Side-chain changes in an antibody Fv modeled against a RovC-like DNA-binding domain

The target was a bacterial T6SS transcription factor RovC-like DNA-binding domain-containing protein, represented by this sequence: MRVTISSLQDVPPQGAVVTEYDRRHMTQYMRLLDAAGEGASWQEAAQIILGLDAQKEPERVRLVHDAHLERARWLSSEGYRQLAAGRTG

The starting binder was an antibody Fv: VH: EVQLVQSGAEVKKPGASVKVSCKASGYTITDYLMHWVRQAPGQGLEWIGYIFTGLGTTTYRRKFQGRVTMTADTSTSTVYMELSSLRSEDTAVYYCARGEDGTLSLDYWGQGTLVTVSS VL: DVQVTQSPSSLSASVGDRVTITCRSSQSNTGLNGPPYISWYLHKPGKAPQLLIYENSNRASGVPDRFSGSGSGTDFTLTISSLQPEDFATYYCQQPRLKSSTFGQGTKVEIK

The predicted pose of the binder on its target:
Amino acid sequence: MRVTISSLQDVPPQGAVVTEYDRRHMTQYMRLLDAAGEGASWQEAAQIILGLDAQKEPERVRLVHDAHLERARWLSSEGYRQLAAGRTG
Amino acid sequence: EVQLVQSGAEVKKPGASVKVSCKASGYTITDYLMHWVRQAPGQGLEWIGYIFTGLGTTTYRRKFQGRVTMTADTSTSTVYMELSSLRSEDTAVYYCARGEDGTLSLDYWGQGTLVTVSS
Amino acid sequence: DVQVTQSPSSLSASVGDRVTITCRSSQSNTGLNGPPYISWYLHKPGKAPQLLIYENSNRASGVPDRFSGSGSGTDFTLTISSLQPEDFATYYCQQPRLKSSTFGQGTKVEIK
Repeated sequence: MRVTISSLQDVPPQGAVVTEYDRRHMTQYMRLLDAAGEGASWQEAAQIILGLDAQKEPERVRLVHDAHLERARWLSSEGYRQLAAGRTG
Repeated sequence: EVQLVQSGAEVKKPGASVKVSCKASGYTITDYLMHWVRQAPGQGLEWIGYIFTGLGTTTYRRKFQGRVTMTADTSTSTVYMELSSLRSEDTAVYYCARGEDGTLSLDYWGQGTLVTVSS
Repeated sequence: DVQVTQSPSSLSASVGDRVTITCRSSQSNTGLNGPPYISWYLHKPGKAPQLLIYENSNRASGVPDRFSGSGSGTDFTLTISSLQPEDFATYYCQQPRLKSSTFGQGTKVEIK
């Protein structure tokens, strides 16, 4: 069932602040990072992790995948500090 | 109701191949991954790989690459796993299992198929 | 490849006991504090495995609330708050990755 993926925007909100969109999609971000580290193609990662049809709209699907992977890398290297800062409530 | 029903037990000689079937009902098979997992006697669960039945794309654990082939027949809602060049170490119960929501977690499992490889 | 290691390999417990099983991954989602995606399964001889917990803390459909999952980074825990007779089984964690999904070696929970 791929219903939860239907909330995916083409490009995540940009910027230096971790957003609610980022928190809601943290599992997808983590899976994209793992897939990239395993050498998965963007087509495999987009289809399996993001629920996008890379054959139907290859240019859009690649853009969506790349934007989310880039955001995930920022979260892994920089943005996590905002999560680790221990904001309560 | 989701059900996965597997083919019956098999006894094989070393060097042979085995093909196990997994017939799915109660959901749209082409929307989900179908994984295969085995358990050798006295051992834990071992992931073999999956097929995305909608597109026929497959991923196999490196250990099985070159010996395993997964296919699907969407007209009968049946997935197959074939393991070739069998060895005694391949003796195990083989399970098919459905992957949920791109999470790769295995929410429904077949009953298992015992494959025995003996000389 | 990623490996996951469970602890303990087995344990003896009585009905009503609190049981804790740990799973440690050889790799982590370094830097991210989002929900982990570890899954937990129950397996009894002669039966198919049963999904208990997905994405670290979500109970699968029909799973009683005495089962809970937690953890982050490389360390994850399955807790059974009050062990029931039907809970004597072997438990497996899984790190489901796209190319190399891995199960732990299992933890057998036996009646004391």

The site was mostly helical, combining charged target residues (Arg31, Asp34, Glu38, Glu44) with nonpolar patches around target Ile48 and around target Met30, Leu33 and Leu75. Binder residues are marked HC (heavy chain) or LC (light chain) and numbered sequentially along each chain. All structures and binding effects were computed, and none was tested by experiment.

The first variant, HC G102F, put an aromatic ring on a CDR-H3 glycine that grazed target Arg2, Arg31 and Ile48. Predicted affinity held level, and the start remained the running best. HC Phe102 lay against target Arg2 and Ile49 and made backbone hydrogen bonds to Arg31 and Ile48, but contacts lost in CDR-L1 may have offset these.

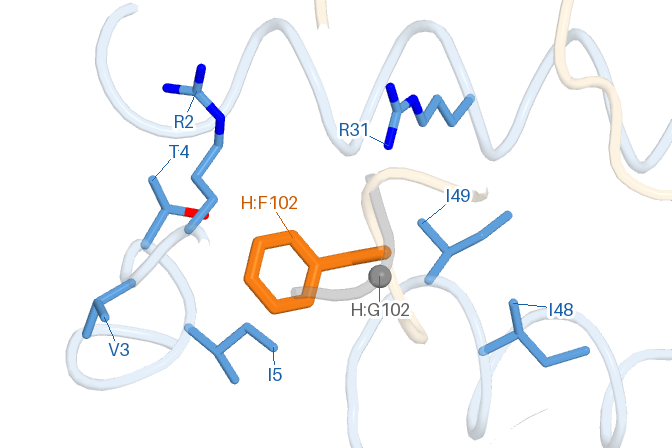
HC G102F, with the old residue in gray, the new one in orange, and target residues including Arg2, Arg31, Ile48 and Ile49 in blue. Only one of the repeated predictions is pictured each time, with dashes for its possible hydrogen bonds; the text follows the consensus of the predictions, so the two can differ.

HC F52Y, HC G102L and LC L32N came together. HC Phe52 had rested on target Ile48, the glycine had made only glancing contacts, and LC Leu32 had covered target Met30, Leu33, Leu75 and Ser76. Computed binding was about the same. In a shifted pose, HC Tyr52 added target Gln47 and HC Leu102 reached Thr27 and Gln28, perhaps compensating for the withdrawal of LC Asn32 from the nonpolar patch.

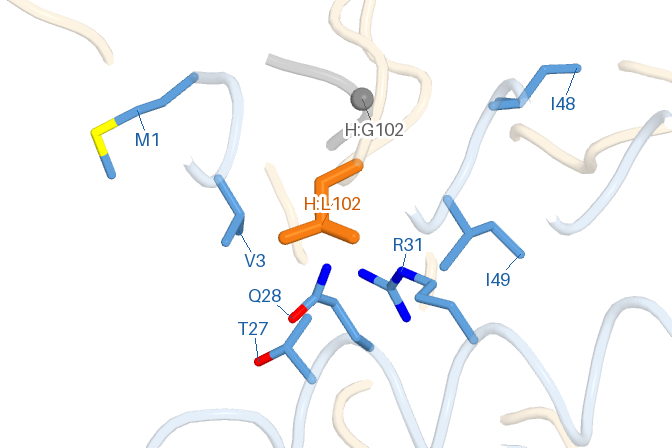
HC G102L near target Thr27, Gln28 and Arg31.

The next variant combined HC T103D, LC L32W and LC S100K. The threonine had made a backbone hydrogen bond to target Arg31, the leucine had occupied the Met30 patch, and the serine had hydrogen-bonded to target Glu38. Predicted affinity hardly moved. HC Asp103 kept the backbone bond and LC Trp32 extended to target Met26 and Tyr80, while LC Lys100 lost the bonds to Glu38, so gains and losses may have canceled.

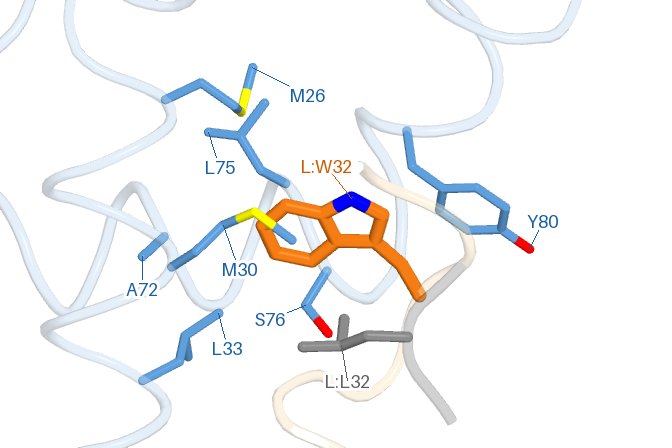
LC L32W among target Met26, Met30, Leu75 and Tyr80, with the old binder laid onto the new pose.

HC F52V, LC G31K and LC P36Y replaced the ring on target Ile48, a glycine skimming target Leu75, Ser76 and Tyr80, and a proline without a stable contact. The set left computed binding essentially unchanged. LC Lys31 met target Tyr80 and LC Tyr36 met Met30, possibly making up for the shorter HC Val52, which scarcely reached Ile48.

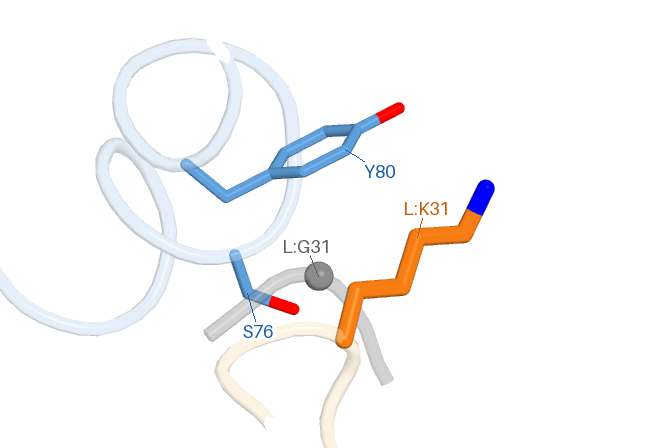
LC G31K beside target Ser76 and Tyr80.

LC N33L, LC Y37I and LC L98F were made jointly. LC Asn33 had touched target Leu83, and LC Tyr37 had lain across Met30, Arg31 and Asp34, hydrogen-bonding to the aspartate. LC Leu98 had contacted target Ala35, Glu44, Ala45 and Ile48, with a backbone bond to Glu38. Predicted affinity rose, and this variant became the running best. LC Leu33 settled on target Met30, Leu33, Leu75 and Ser76, a largely nonpolar surface that plausibly suits leucine. LC Ile37 only brushed target Arg31, and LC Phe98 added Ala40 and Ile49. This comparison could not assign the gain to any one change.

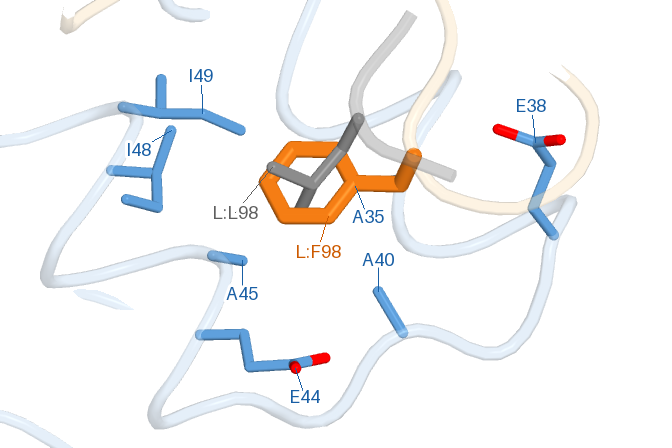
LC L98F among target Ala35, Ala40, Glu44, Ile48 and Ile49.

On that background, HC D101L replaced a CDR-H3 aspartate that leaned on target Arg2. Computed binding went up, and the change was carried forward. HC Leu101 packed against target Ile48, suggesting that a hydrocarbon side chain suited this patch better than a carboxylate. Elsewhere, HC Thr103 regained a backbone bond to target Arg31 and LC Gln27 bonded to Asp34, although LC Lys99 lost its salt bridge to Glu44.

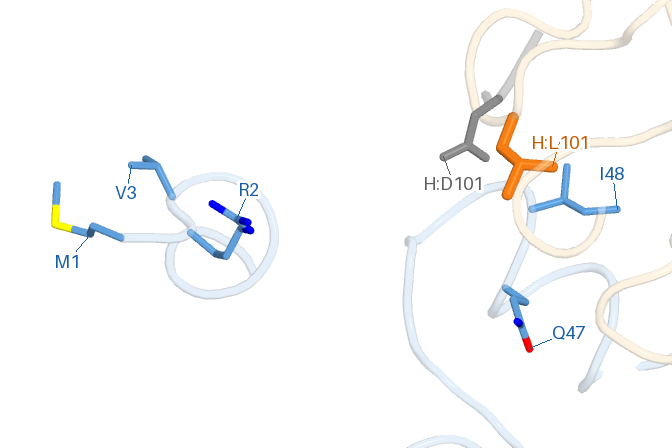
HC D101L with target Arg2, Gln47 and Ile48.

LC F98L restored the starting residue where phenylalanine had contacted target Ala35, Ala40, Glu44, Ala45, Ile48 and Ile49. A rise in predicted affinity made this the running best. Leucine kept target Ala35, Ile48, Ile49 and the backbone bond to Glu38, while neighboring LC Lys99 recovered its contact with Ala40 and its salt bridge to Glu44. The ring had touched more of the target, but its bulk may have hindered that charge pair.

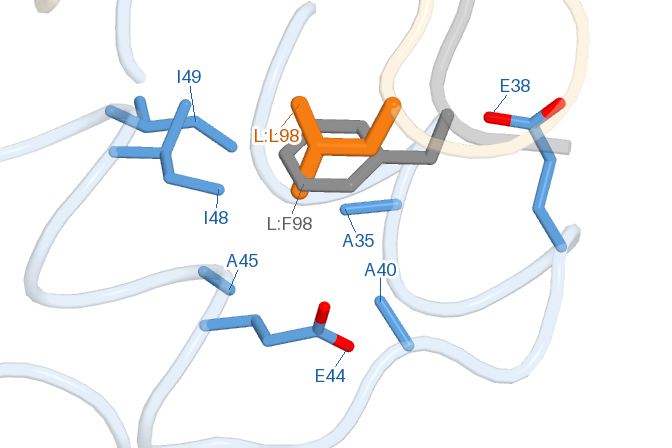
LC F98L with target Ala35, Glu38, Glu44, Ile48 and Ile49.

HC Y50H exchanged a CDR-H2 tyrosine resting on target Ile48 for a smaller, more polar ring. Computed binding stayed level, and tyrosine was retained. The histidine made no lasting contact, while LC Leu98 picked up target Ala40. The tyrosine's contribution was probably modest, since other binder residues also surrounded Ile48.

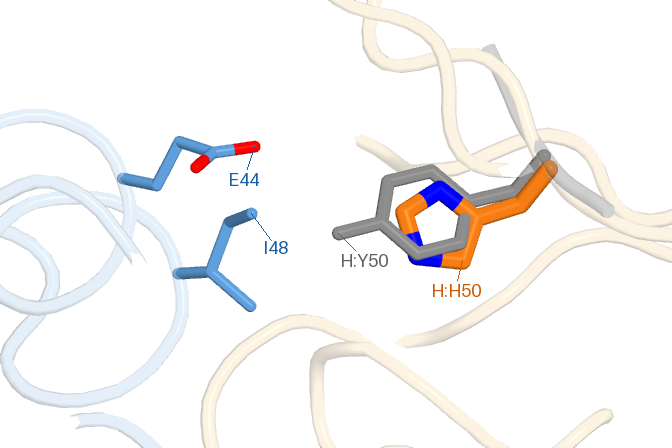
HC Y50H near target Glu44 and Ile48.

Another variant joined HC L104G, LC G34R and LC P96I. HC Leu104 had packed against target Arg31, while the glycine and proline had lightly touched target Met30 and Arg31, respectively. Predicted affinity fell sharply. HC Gly104 barely reached Arg31, LC Arg34 grazed target Leu33, and LC Ile96 found no stable partner. LC Leu33 and LC Ile37 also lost target Met30. Lost packing or altered loop shapes could have been responsible, as exchanges involving glycine and proline alter backbone freedom.

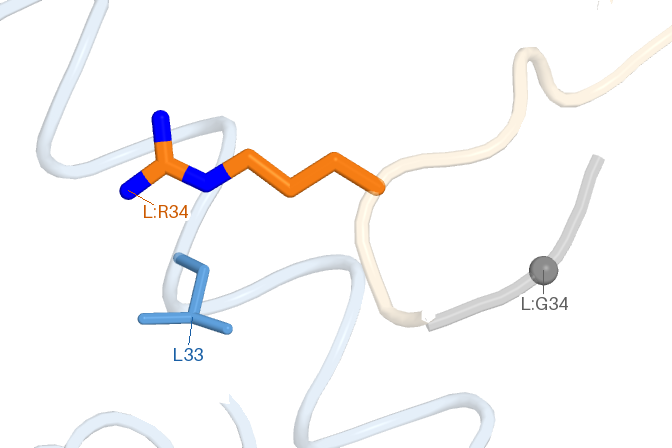
LC G34R near target Leu33, with the old binder laid onto the new pose.

LC I37Q placed an amide where isoleucine had lain against target Met30 and Arg31. Computed binding went down by a large margin. Glutamine kept both contacts and even added a hydrogen bond to Arg31, so the local contacts did not explain the result. Burying a polar group may have been costly, and across the interface HC Phe52 lost target Gln47 while HC Leu55 lost Gln43 and Glu44.

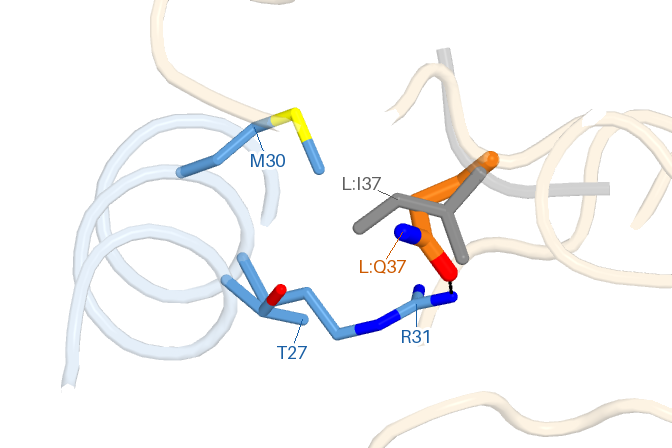
LC I37Q with target Thr27, Met30 and Arg31.

LC L98I moved the branch point of the side chain contacting target Ala35, Ile48 and Ile49. The variant roughly matched the running best in predicted affinity and was not kept. Isoleucine preserved those contacts and the backbone bond to target Glu38 and added Ala40 and Glu44, suggesting room for either aliphatic shape.

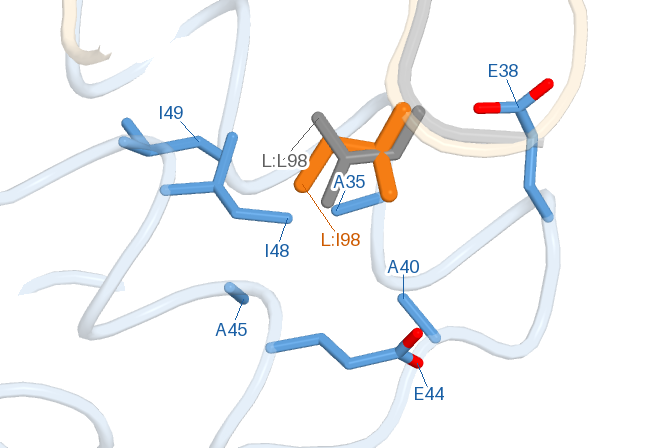
LC L98I among target Ala35, Ala40, Glu44, Ile48 and Ile49.

HC T103W, LC L33I and LC K99W followed. HC Thr103 had made its backbone bond to target Arg31, and LC Leu33 had covered Met26, Met30, Leu33, Leu75 and Ser76. LC Lys99 had touched target Ala40, made a backbone bond to Glu38 and paired with Glu44. There was a large fall in predicted affinity. The pose shifted, and although LC Ile33 kept the patch and added target Tyr29, the tryptophans offered only packing in place of the backbone bonds and salt bridge. Those polar losses were a plausible cause, but no change was tested alone.

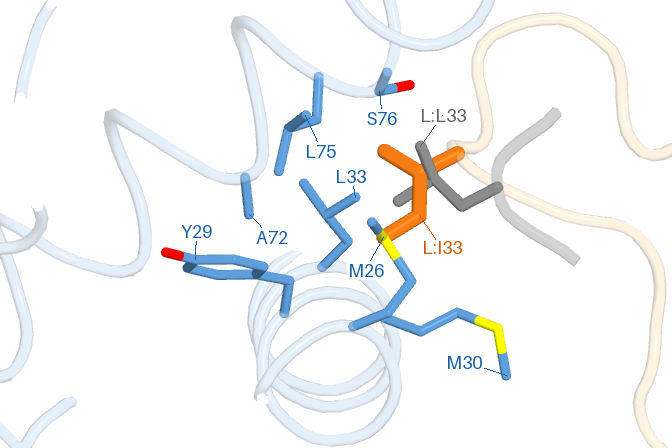
LC L33I among target Met26, Tyr29, Met30, Leu33 and Leu75.

LC T30Y enlarged a CDR-L1 residue that had no persistent target contact in the running best. Computed binding was little affected. The tyrosine lay against target Met30 and Asp34 and hydrogen-bonded to the latter, a bond that may merely have replaced similar ones to water.

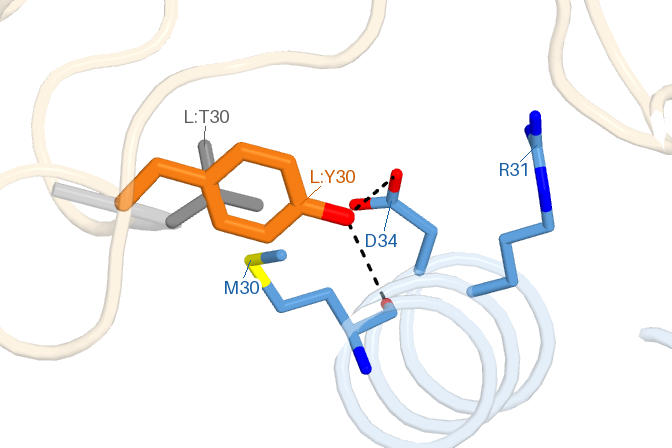
LC T30Y beside target Met30, Arg31 and Asp34.

HC L101I swapped the leucine on target Ile48 for its isomer. Predicted affinity remained comparable, and leucine stayed. Isoleucine contacted the same residue, implying that nonpolar character mattered more here than exact branching.

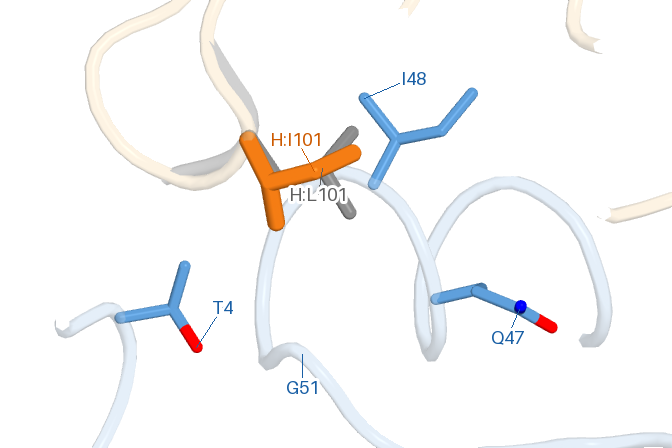
HC L101I near target Gln47, Ile48 and Gly51.

HC F52N, LC L33H and LC R97H altered a ring on target Gln47 and Ile48, the leucine on the Met30 patch, and an arginine that formed a salt bridge with target Asp34 and touched Glu38. Computed binding went down steeply. HC Asn52 hydrogen-bonded to Gln47 but left Ile48, LC His33 had no stable contact, and LC His97 touched both acidic residues without a salt bridge. Reduced nonpolar burial and the missing charge pair may both have contributed.

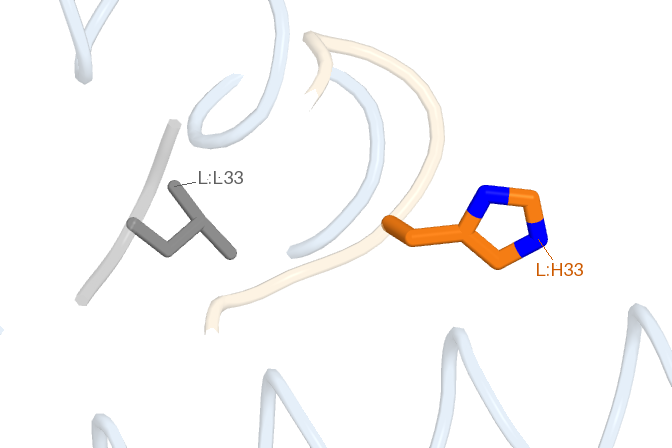
LC L33H, with the old binder laid onto the new pose and no target residue near enough to draw.

HC T103G, LC I37F and LC L98I replaced the threonine bonded to target Arg31, the isoleucine on target Met30 and Arg31, and the leucine on target Ala35, Ile48 and Ile49. No clear difference in predicted affinity resulted. HC Gly103 lost the bond, whereas LC Phe37 added target Thr27 and LC Ile98 added Ala40, Glu44 and Ala45. Broader LC packing may have balanced that loss and others in CDR-H2.

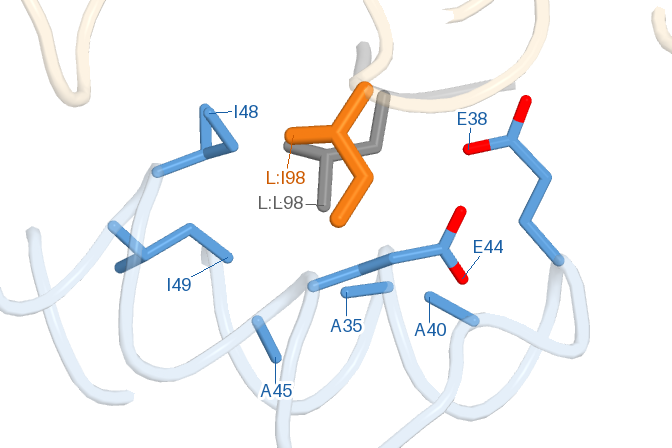
LC L98I with target Ala35, Ala40, Glu44, Ala45 and Ile48.

LC T30P introduced proline at a threonine lacking a steady partner on the target. Computed binding held steady, and the running best was unchanged. Proline likewise stayed clear of the target, which probably explains the tolerance, and a new hydrogen bond from HC Glu100 to the backbone of target Arg2 brought no evident benefit.

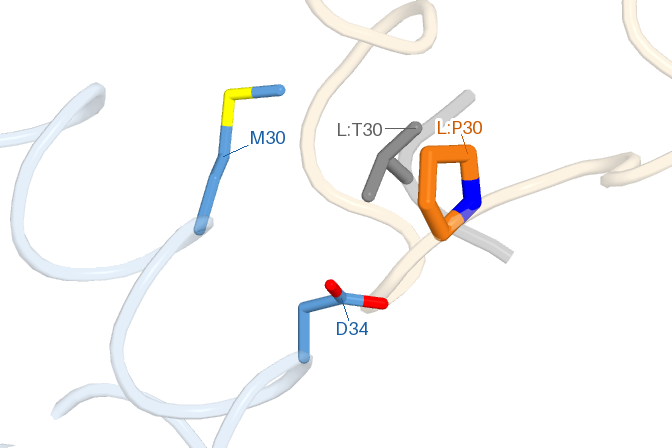
LC T30P near target Met30 and Asp34.

The best design overall was the variant produced by LC F98L, which differed from the start by HC D101L, LC N33L and LC Y37I. Its predicted affinity was far above that of the start, and its interface was modeled with confidence.

Its sequence was: VH: EVQLVQSGAEVKKPGASVKVSCKASGYTITDYLMHWVRQAPGQGLEWIGYIFTGLGTTTYRRKFQGRVTMTADTSTSTVYMELSSLRSEDTAVYYCARGELGTLSLDYWGQGTLVTVSS VL: DVQVTQSPSSLSASVGDRVTITCRSSQSNTGLLGPPIISWYLHKPGKAPQLLIYENSNRASGVPDRFSGSGSGTDFTLTISSLQPEDFATYYCQQPRLKSSTFGQGTKVEIK

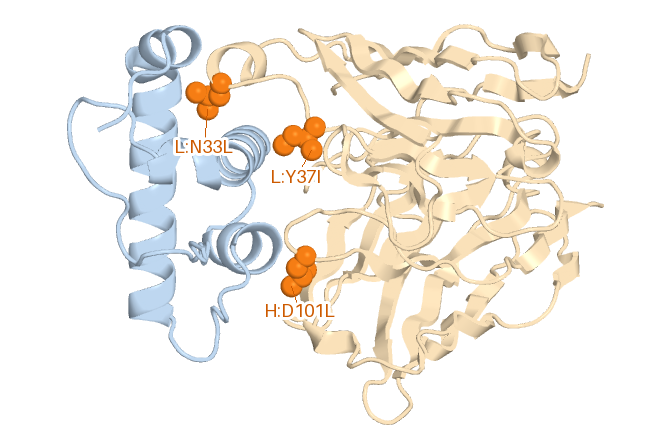
The whole final complex, with the target in pale blue, the binder in pale orange and the side chains that differ from the start as orange spheres.

Overall, the predictions favored medium-sized aliphatic side chains on both nonpolar patches. Around target Ile48, leucine or isoleucine served at HC 101 and LC 98, with leucine preferred to aspartate at the former and to phenylalanine at the latter. HC Leu33, Tyr50, Phe52 and Leu55 completed that side of the interface. Around target Met30, the favored design had LC Leu33 and LC Ile37, although their separate contributions to the gain were unresolved. Phenylalanine at LC 37 was tolerated alongside other changes.

The favored design also gave the target's charges partners. Target Arg31 paired with LC Glu55 and was held by the backbone of HC 102 and 103 and the side chain of HC Leu104. Target Asp34 met LC Gln27 and LC Arg97, target Glu38 bonded to the backbone of LC 98 to 100, and target Glu44 paired with LC Lys99. The predictions argued against glutamine at LC 37, and against combinations that removed the CDR-L3 salt bridges, made nonpolar contact residues polar at both patches, or stripped HC Leu104 while replacing LC Gly34 and Pro96. They favored compact nonpolar packing with the charge pairs intact over added bulk or extra contacts alone.